The target is the translationally-controlled tumor protein homolog from Candida glabrata.

Target sequence: MIIYKDIFSGDELLSDAYDINEVDGVIYEADCAMVKVGGDNIDIGANPSTEDGEDDVEDGTEVVNNVVHSFRLQPTGFDKKSFLTYIKGYMKAVKAKLQEKNPDAIPTFEKGAQVYVKKVIGSFKDWEFFTGESMDPDAMVVMLNYREDGTTPFVAIWKHGIDEEKI

Starting minibinder sequence: MSEEERKAELRRQLKAMAREYIELIIRNDGGSEEEAERMFERYFKPFLSMSVEQLENAKRRMAMLLRLAQ

The predicted pose of the binder on its target:
Amino acid sequence: MIIYKDIFSGDELLSDAYDINEVDGVIYEADCAMVKVGGDNIDIGANPSTEDGEDDVEDGTEVVNNVVHSFRLQPTGFDKKSFLTYIKGYMKAVKAKLQEKNPDAIPTFEKGAQVYVKKVIGSFKDWEFFTGESMDPDAMVVMLNYREDGTTPFVAIWKHGIDEEKI
Amino acid sequence: MSEEERKAELRRQLKAMAREYIELIIRNDGGSEEEAERMFERYFKPFLSMSVEQLENAKRRMAMLLRLAQ
């Protein structure tokens, strides 16, 4: 099993348990599924009381994205301006790492990143954003959208912003 | 300061920062008071279960977002 870890935070973002496709030479996309979890985590001091505390927490289950749940990804928000400023800084940091260990990848990285970021901006309201578990402000922001069928979620992570760890 | 007192302090600070940031999102991109409340619930609720280290990172991240949204 290969774990894909953020090169800056070390957070686990994805694994090869998901079918990963490379897009624009710069992104790994993976389809997700919405799954039911829980029923056992309704514990906010909810010792049963008659009306408020314990009344039939009927299933306490919630529907979550399987990747977001499995990797403890944390929701975050952006306005479009903040996203553009953030992503420029992030791309600069990734490029600096590439200059140290794989400078030949830089032209592909810059060209593909421009293409993918333009796509995200062009439909910005359709995208959701997540940090890794640590909330590290300098690390990757995982992007989430839905396929054209409107029901299949997918995540996108920056290929050059991860390290692979065999476990 | 105890770890629990430190968490409580960080959560108080993050609550104020999150409310300010959500107002900036609504100002810059539009939105309703109802949308703002949903954003607040979504973004703040995870802080209730975070460690001190995670909360310190979240504070640094929120400060970055506030600066960028200016």
């Amino acid at each position: 099993m290969i774990i894909y870890k953020d090169i800056f935070s070390g957070d686990e973002l994805l694994s090869d348990a998901y079918d990963i496709n490379e897009v624009d030479g710069v992104i790994y996309e993976a389809d997700c599924a919405m799954v039911k979890v829980g029923g056992d985590n309704i514990d906010i001091g909810a010792n049963p009381s008659t009306e408020d505390g314990e009344d039939d927490v009927e299933d306490g289950t919630e529907v979550v994205n399987n990747v977001v749940h499995s990797f403890r990804l944390q929701p975050t928000g952006f306005d479009k301006k903040s996203f553009l400023t953030y992503i420029k800084g992030y791309m600069k940091a990734v490029k600096a790492k590439l200059q140290e260990k794989n400078p030949d990848a830089i032209p592909t990285f810059e060209k593909g990143a421009q293409v993918y970021v333009k796509k995200v901006i062009g439909s910005f309201k359709d995208w959701e954003f997540f940090t890794g578990e640590s909330m590290d402000p300098d690390a990757m922001v995982v992007m989430l959208n839905y396929r054209e069928d409107g029901t299949t979620p997918f995540v996108a992570i920056w290929k050059h912003g991860i390290d692979e760890e065999k476990i | 300061m105890s770890e629990e007192e430190r968490k409580a302090e960080l959560r108080r600070q993050l609550k104020a920062m999150a409310r300010e940031y959500i107002e900036l999102i609504i100002r810059n991109d539009g939105g309703s008071e109802e949308e703002a409340e949903r954003m607040f619930e979504r973004y703040f609720k995870p802080f209730l279960s975070m460690s001190v280290e995670q909360l310190e990172n979240a504070k640094r991240r929120m400060a970055m977002l506030l600066r960028l949204a200016q």

Every structure and every effect on binding described here comes from computation, not experiment.

Q: The binder's Arg42, in helix 2, rests against target Pro75 and forms a salt bridge with target Glu128. If R42V were made, would predicted binding suffer?

A: Yes, it would suffer badly, so the starting design remains the running best. The variant cannot be placed reliably on the target. Valine is short and uncharged, which suggests that the interface depends on arginine's reach and positive charge.

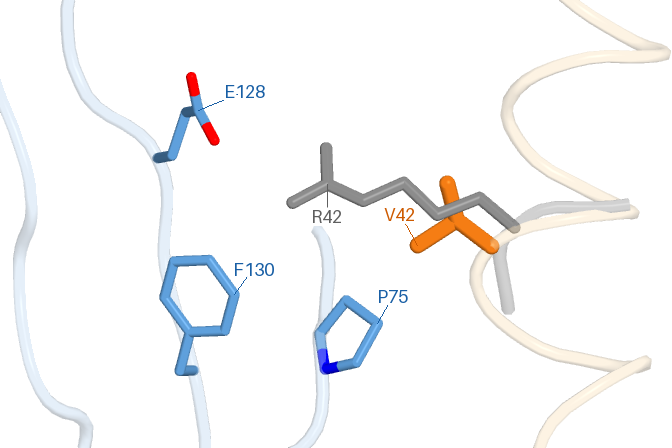
R42V overlaid on the earlier pose, with the old side chain gray, the new one orange, and target Pro75, Glu128 and Phe130 blue. Only one of the repeated predictions is pictured each time, with dashes for its possible hydrogen bonds; the text follows the consensus of the predictions, so the two can differ.

Q: The binder's Ala69, at the end of helix 3, hydrogen-bonds through its backbone to target Ser82. Is the A69S variant predicted to bind more strongly?

A: Yes, it appears to bind much more strongly, and it becomes the running best. Ser69 hydrogen-bonds to target Asp79 instead, while binder Tyr21 picks up a bond to target Ser82. A small hydroxyl is a good partner for a carboxylate, and probably adds a polar link without crowding.

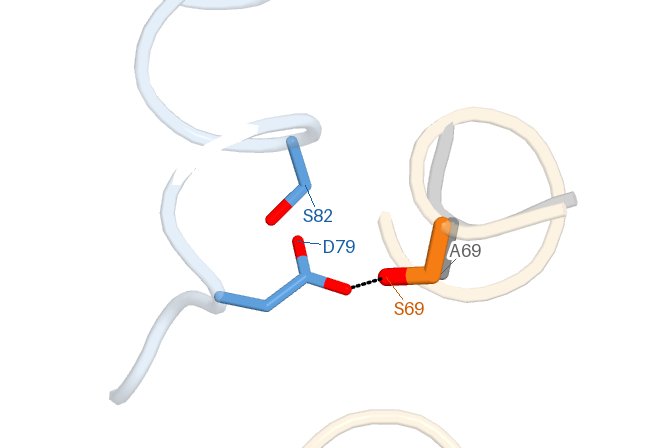
A69S beside target Asp79 and Ser82.

Q: The binder's Ser2, in the opening loop, has no lasting contact with the target. Could S2T give a tighter hold?

A: No, the predicted hold stays similar, and the replacement is not kept. Thr2 is just as detached, as one might expect so far from the interface. Binder Tyr43 gains a hydrogen bond to the backbone of target Thr76, to no evident benefit.

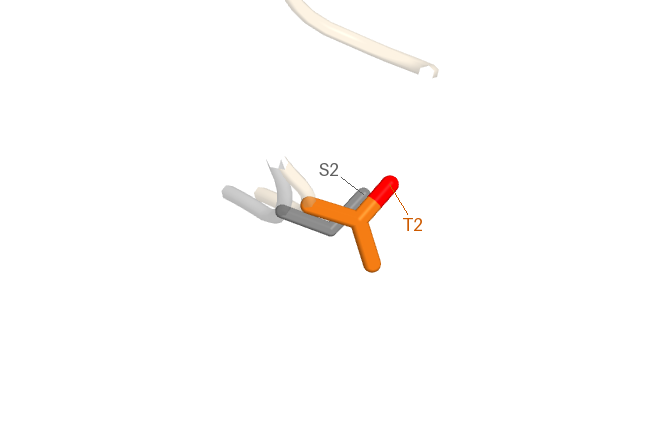
S2T, with no target residue near enough to show.

Q: The binder's Leu68, in helix 3, lies against Ser82, Thr85 and Tyr86 of a target helix. Does L68A strengthen binding?

A: No, modelled binding gets weaker, and the running best is unchanged. Ala68 still meets target Ser82 and Thr85 but falls short of Tyr86. In this setting, losing nonpolar contact with that aromatic residue is the likely cost.

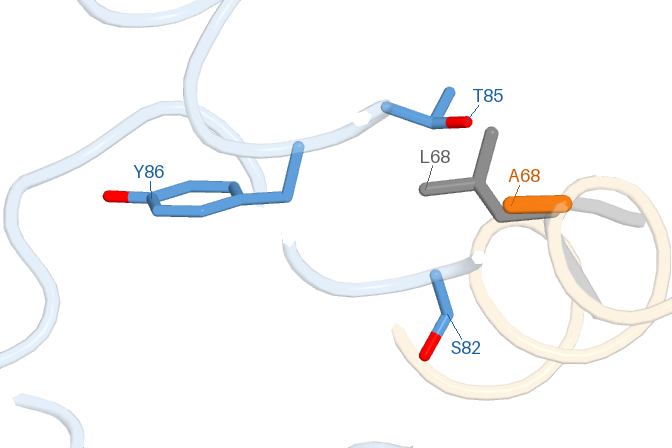
L68A facing target Ser82, Thr85 and Tyr86.

Q: Suppose E56Q, R61L and L68A were present together. Binder Glu56 has no stable target partner, Arg61 hydrogen-bonds to target Thr76 and lies against it, Thr131 and Pro137, and binder Leu68 meets the target helix. Would this be a poorer binder?

A: Yes, a poorer one is predicted, and the set is dropped. Leu61 retains only target Pro137, and Ala68 again misses target Tyr86. Binder Asn57 gains contact with target Asp136, and binder Arg60 a salt bridge to target Asp138, but helix 1 loses packing against target Phe78 and Asp79. The losses may outweigh the gains, though each replacement's share is unclear.

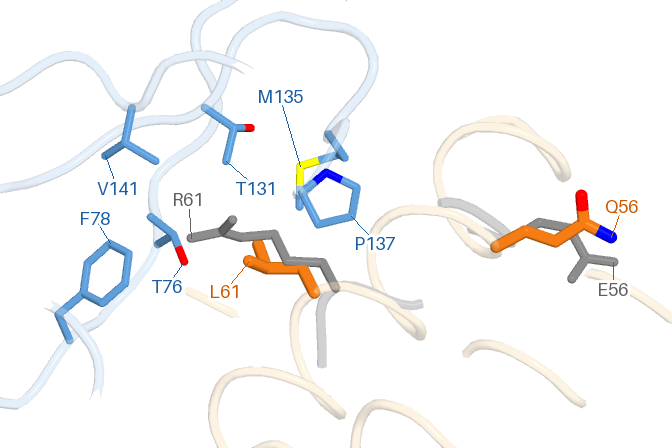
R61L and E56Q, with target residues including Thr76, Thr131 and Pro137.

Q: Consider L68V, at the binder leucine that touches target Ser82, Thr85 and Tyr86. In your opinion, does it push affinity up or down?

A: Down, and sharply, in the prediction, so it is discarded. Val68 keeps target Ser82 and Thr85, loses Tyr86, and adds contact and a backbone hydrogen bond with target Lys81. Size alone cannot explain why valine does worse than the smaller alanine. Its branching close to the backbone may sit awkwardly in the helix.

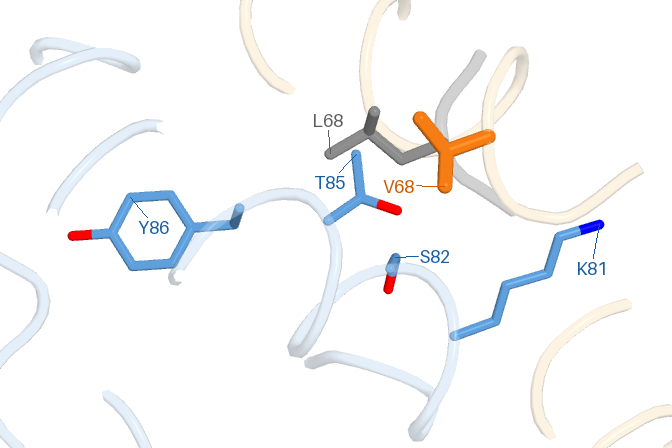
L68V with target Lys81, Ser82, Thr85 and Tyr86.

Q: Binder Tyr21 touches target Gly77 and hydrogen-bonds to its backbone and to Ser82. Binder Met50 lies against target Gln74 and Met135, and binder Arg61 spans target Thr76, Thr131 and Pro137. If Y21N, M50Y and R61I were made, would binding suffer?

A: Yes, computed binding would suffer greatly, and none is carried forward. Asn21 only grazes target Gly77, Tyr50 adds a hydrogen bond to target Gln74, and Ile61 trades target Thr76 for Met135. Among other shifts, binder Gln54 loses its bond to the backbone of target Glu133, and binder Ala58 leaves target Met135. Asparagine may be too short or tyrosine too bulky, but this step cannot separate the causes.

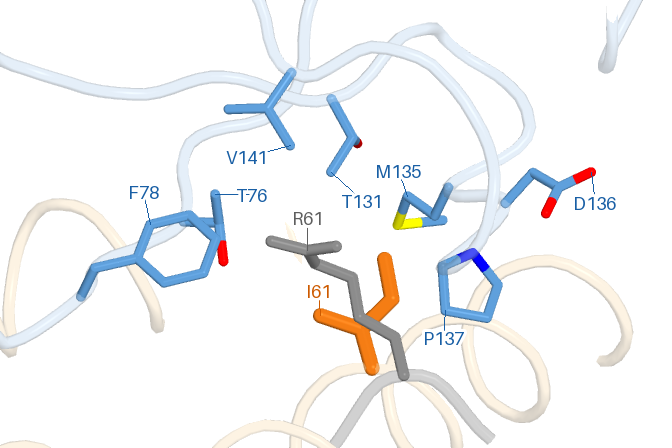
R61I among target residues including Thr76, Thr131, Met135 and Pro137.

Q: The binder's Met50 reaches from a loop to target Gln74 and Met135. Is the M50F variant predicted to bind more strongly?

A: No, it appears to bind far more weakly, and methionine stays. No dependable bound arrangement emerges. Both side chains are nonpolar, so shape is the likelier problem: flexible methionine can follow a surface that a rigid ring may not fit.

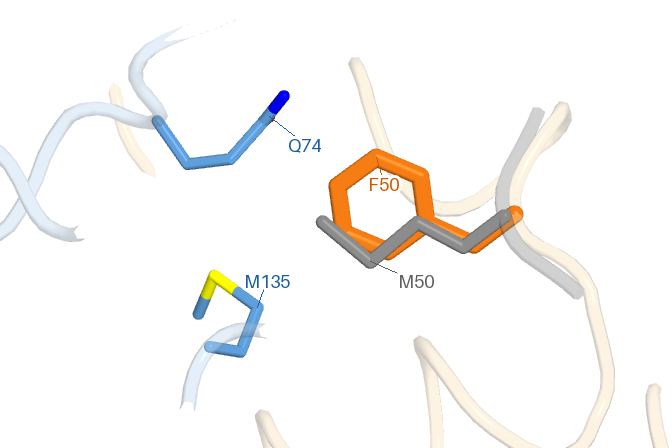
M50F overlaid on the earlier pose, near target Gln74 and Met135.

Q: Binder Ile25 leans on target Phe78, binder Tyr43 covers target Pro75, Thr76 and Gly77, and binder Arg60 just brushes target Pro137. Could I25K, Y43T and R60S together tighten the hold?

A: No, a much looser hold is predicted, and the running best stands. The binder's position becomes too uncertain to assign contacts. Putting a charge beside phenylalanine and removing a broad aromatic face are both plausible causes, though neither is tested alone.

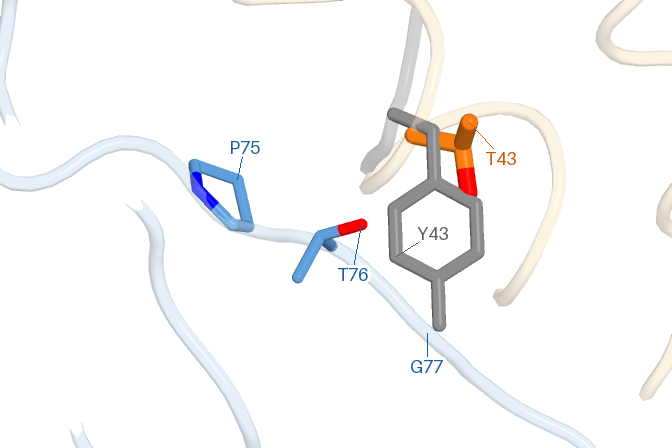
Y43T overlaid on the earlier pose, with target Pro75, Thr76 and Gly77.

Q: Binder Asp29 touches target Asp79, hydrogen-bonds to the backbone of target Lys80, and uses its own backbone to bond with target Lys125. Binder Gly30 and Phe47 graze target Lys125 and Met135, respectively. Does combining D29N, G30I and F47L strengthen binding?

A: No, predicted binding gets far weaker, and the set is rejected. There is no trustworthy complex to inspect. Asparagine may be a poorer partner for the target backbone, isoleucine may strain a turn that suits glycine, or leucine may disturb packing within the binder.

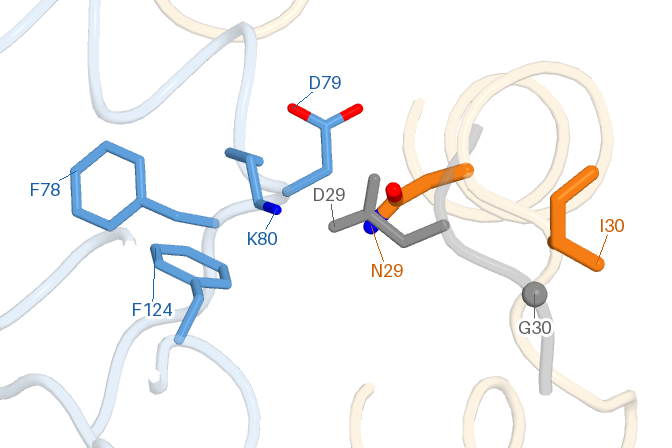
D29N and G30I, with target Phe78, Asp79, Lys80 and Phe124.

Q: Suppose E53K reversed the charge of a binder residue in helix 3 that makes no consistent target contact. Would the design become a poorer binder?

A: No, it is predicted to be about as good as before, and the running best keeps Glu53. Lys53 finds no lasting partner either. Although the target is rich in acidic residues, a positive charge seems to offer little without one in reach.

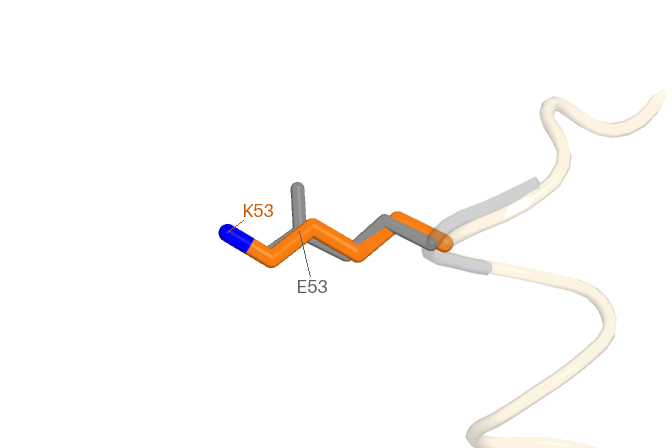
E53K, with no target residue close enough to appear.

Q: Binder Tyr43 lies across target Pro75 to Gly77, while binder Gly30 and Arg60 only skim target Lys125 and Pro137, respectively. Would you expect G30E, Y43Q and R60F together to move affinity up or down?

A: Far down, by the computation, so all three are left behind. The variant has no reliable placement. Both sets that remove binder Tyr43 fare badly, which fits a role for its ring, but both also replace binder Arg60 and a third residue, so the blame stays open.

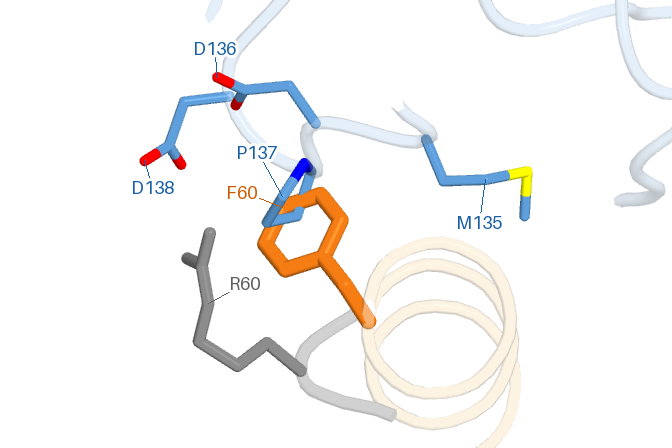
R60F overlaid on the earlier pose, beside target Met135, Asp136, Pro137 and Asp138.

Q: Return to binder Arg42, which touches target Pro75 and pairs with target Glu128. If R42A were made, would binding suffer?

A: Yes, predicted binding would suffer heavily, and arginine stays. As with valine, the bound arrangement is uncertain. Alanine suits helices well, so the shared problem is probably the loss of the long, charged side chain rather than helix strain.

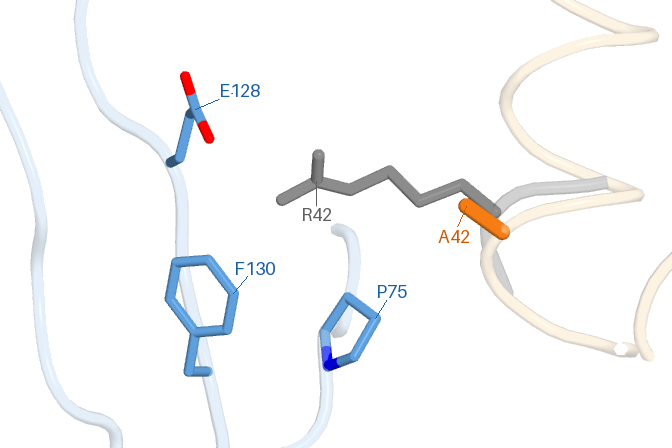
R42A with target Pro75, Glu128 and Phe130.

Q: The binder's Ala58, in helix 3, sits against target Met135. Is the A58M variant predicted to bind more strongly?

A: No, it appears to bind much more weakly and is not adopted. No convincing complex is obtained. Alanine may already fill the available space, so that a longer side chain pushes the surfaces apart.

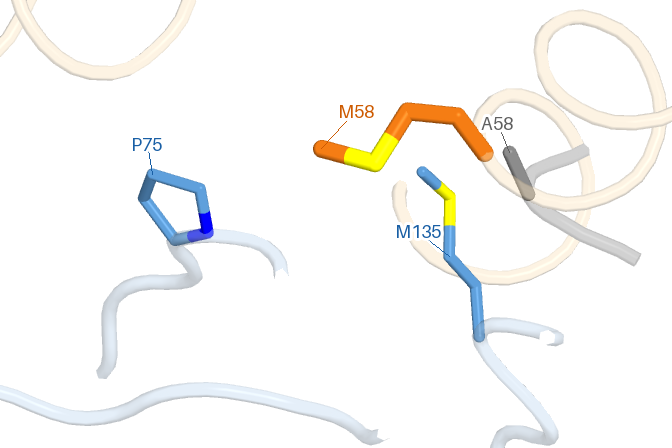
A58M near target Pro75 and Met135.

Q: Binder Tyr21 hydrogen-bonds to target Gly77 and Ser82, binder Arg61 engages target Thr76, Thr131 and Pro137, and binder Leu68 meets target Ser82, Thr85 and Tyr86. Could Y21Q, R61L and L68A give a tighter hold?

A: Yes, a tighter hold is predicted, and all three join A69S in the running best. Gln21 keeps the bond to the target's Gly77 backbone but not to Ser82. Leu61 touches only target Pro137, and Ala68 only target Ser82 and Thr85. Meanwhile binder Ile25 gains contact with target Gly77, and the backbone of binder Gly30 bonds to target Lys125.

R61L and L68A lose ground when paired with E56Q, so the comparison points toward Gln21, although Y21Q is never tried alone. Glutamine is slimmer than tyrosine and longer than asparagine, and may let helix 1 settle while still reaching the target backbone.

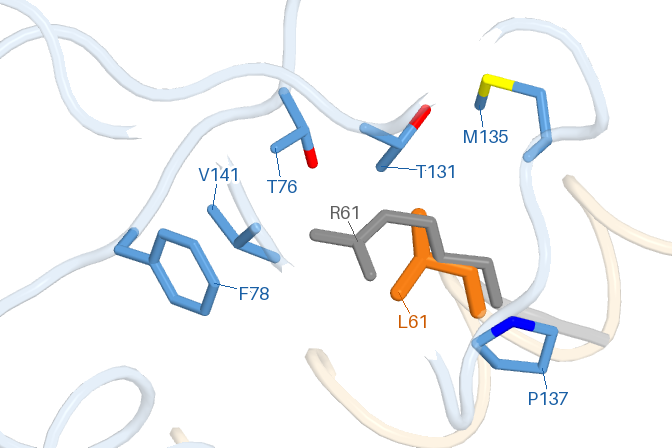
R61L among target residues including Thr76, Phe78, Thr131 and Pro137.

Q: The binder's Leu24, in helix 1, makes only glancing contact with target Asp79. Does L24F strengthen binding?

A: No, modelled binding stays about the same, and leucine is retained. Phe24 is equally marginal, although binder Gln21 and Ile25 gain packing against target Gly77 and Asp79, respectively. A larger ring probably has little to offer an acidic residue that it hardly reaches.

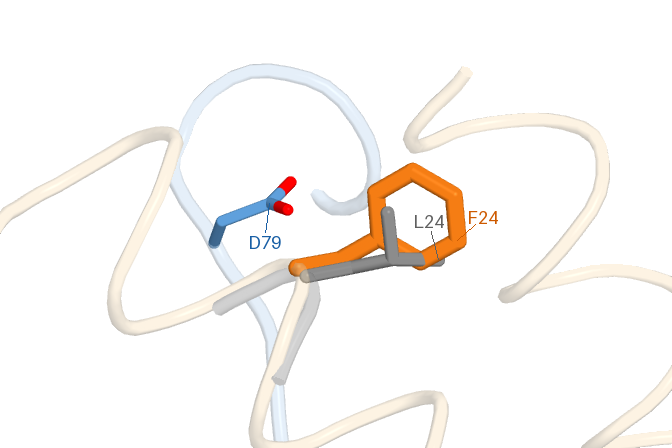
L24F beside target Asp79.

Q: Binder Asn57 hydrogen-bonds to the backbone of target Ser134 and touches Met135, binder Met64 rests on target Pro137, and binder Ala68 meets target Ser82 and Thr85. Suppose N57W, M64L and A68Y were present. Would this be a poorer binder?

A: Yes, it is expected to be poorer, and the set is not kept. Trp57 touches target Ser134 and Met135 without the hydrogen bond, Leu64 keeps target Pro137, and Tyr68 adds target Tyr86. Binder Arg42 gains bonds to the target backbone at Thr76 and Phe129, but binder Met50 loses target Gln74, and binder Gln54 its bond to target Glu133. The lost hydrogen bonds along that target loop may outweigh the additions, though no single replacement can be blamed.

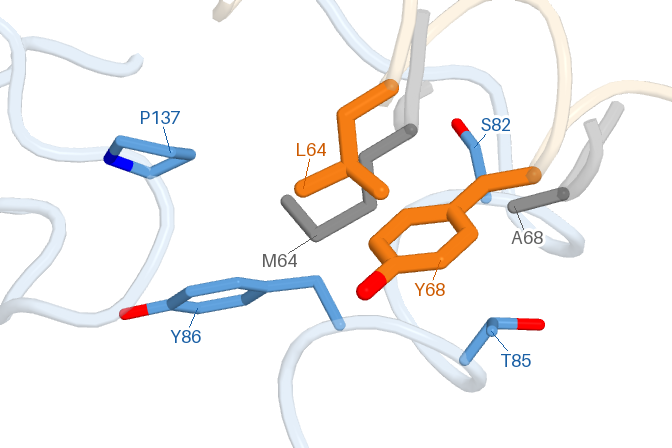
A68Y and M64L, with target Ser82, Thr85, Tyr86 and Pro137.

The best design overall carries Y21Q, R61L, L68A and A69S. It has a confidently modelled interface and is predicted to bind far better than the start.

Final sequence: MSEEERKAELRRQLKAMAREQIELIIRNDGGSEEEAERMFERYFKPFLSMSVEQLENAKRLMAMLLRASQ

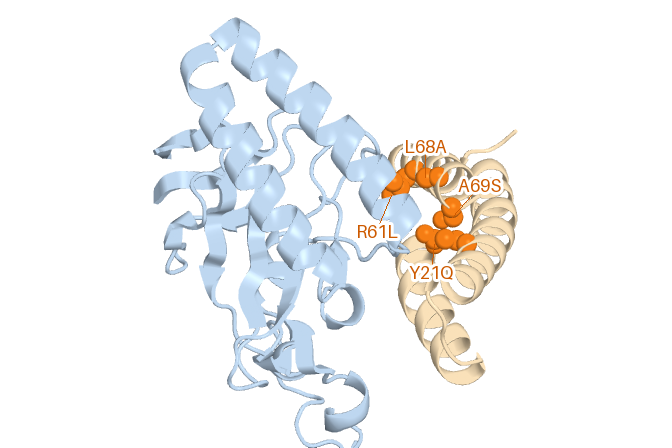
The final complex, with the target pale blue, the binder pale orange, and side chains that differ from the start as orange spheres.

For this target, the predictions favor well-placed polar links around closely fitted packing. The clearest preferences are a long, positive side chain at binder position 42 for target Glu128, and a small hydroxyl at 69 for target Asp79. Around target Met135, they favor flexible methionine at binder position 50 and small alanine at 58.

Less directly, they support glutamine at binder position 21 for the target's Gly77 backbone, nonpolar Ile25 for target Phe78, and aromatic Tyr43 across target Pro75 to Gly77. Binder Asn28, Asp29, Gln54 and Asn57 supply hydrogen bonds to the target's loops, while binder Leu61 and Met64 cover target Pro137.

The predictions argue against shortening binder Arg42, putting a ring at 50, enlarging 58 or placing valine at 68, and show little return from the replacements tried at 2, 24 and 53. They also favor judging replacements in context: alanine at binder position 68 is a setback alone, yet belongs to the best design alongside Gln21 and Leu61.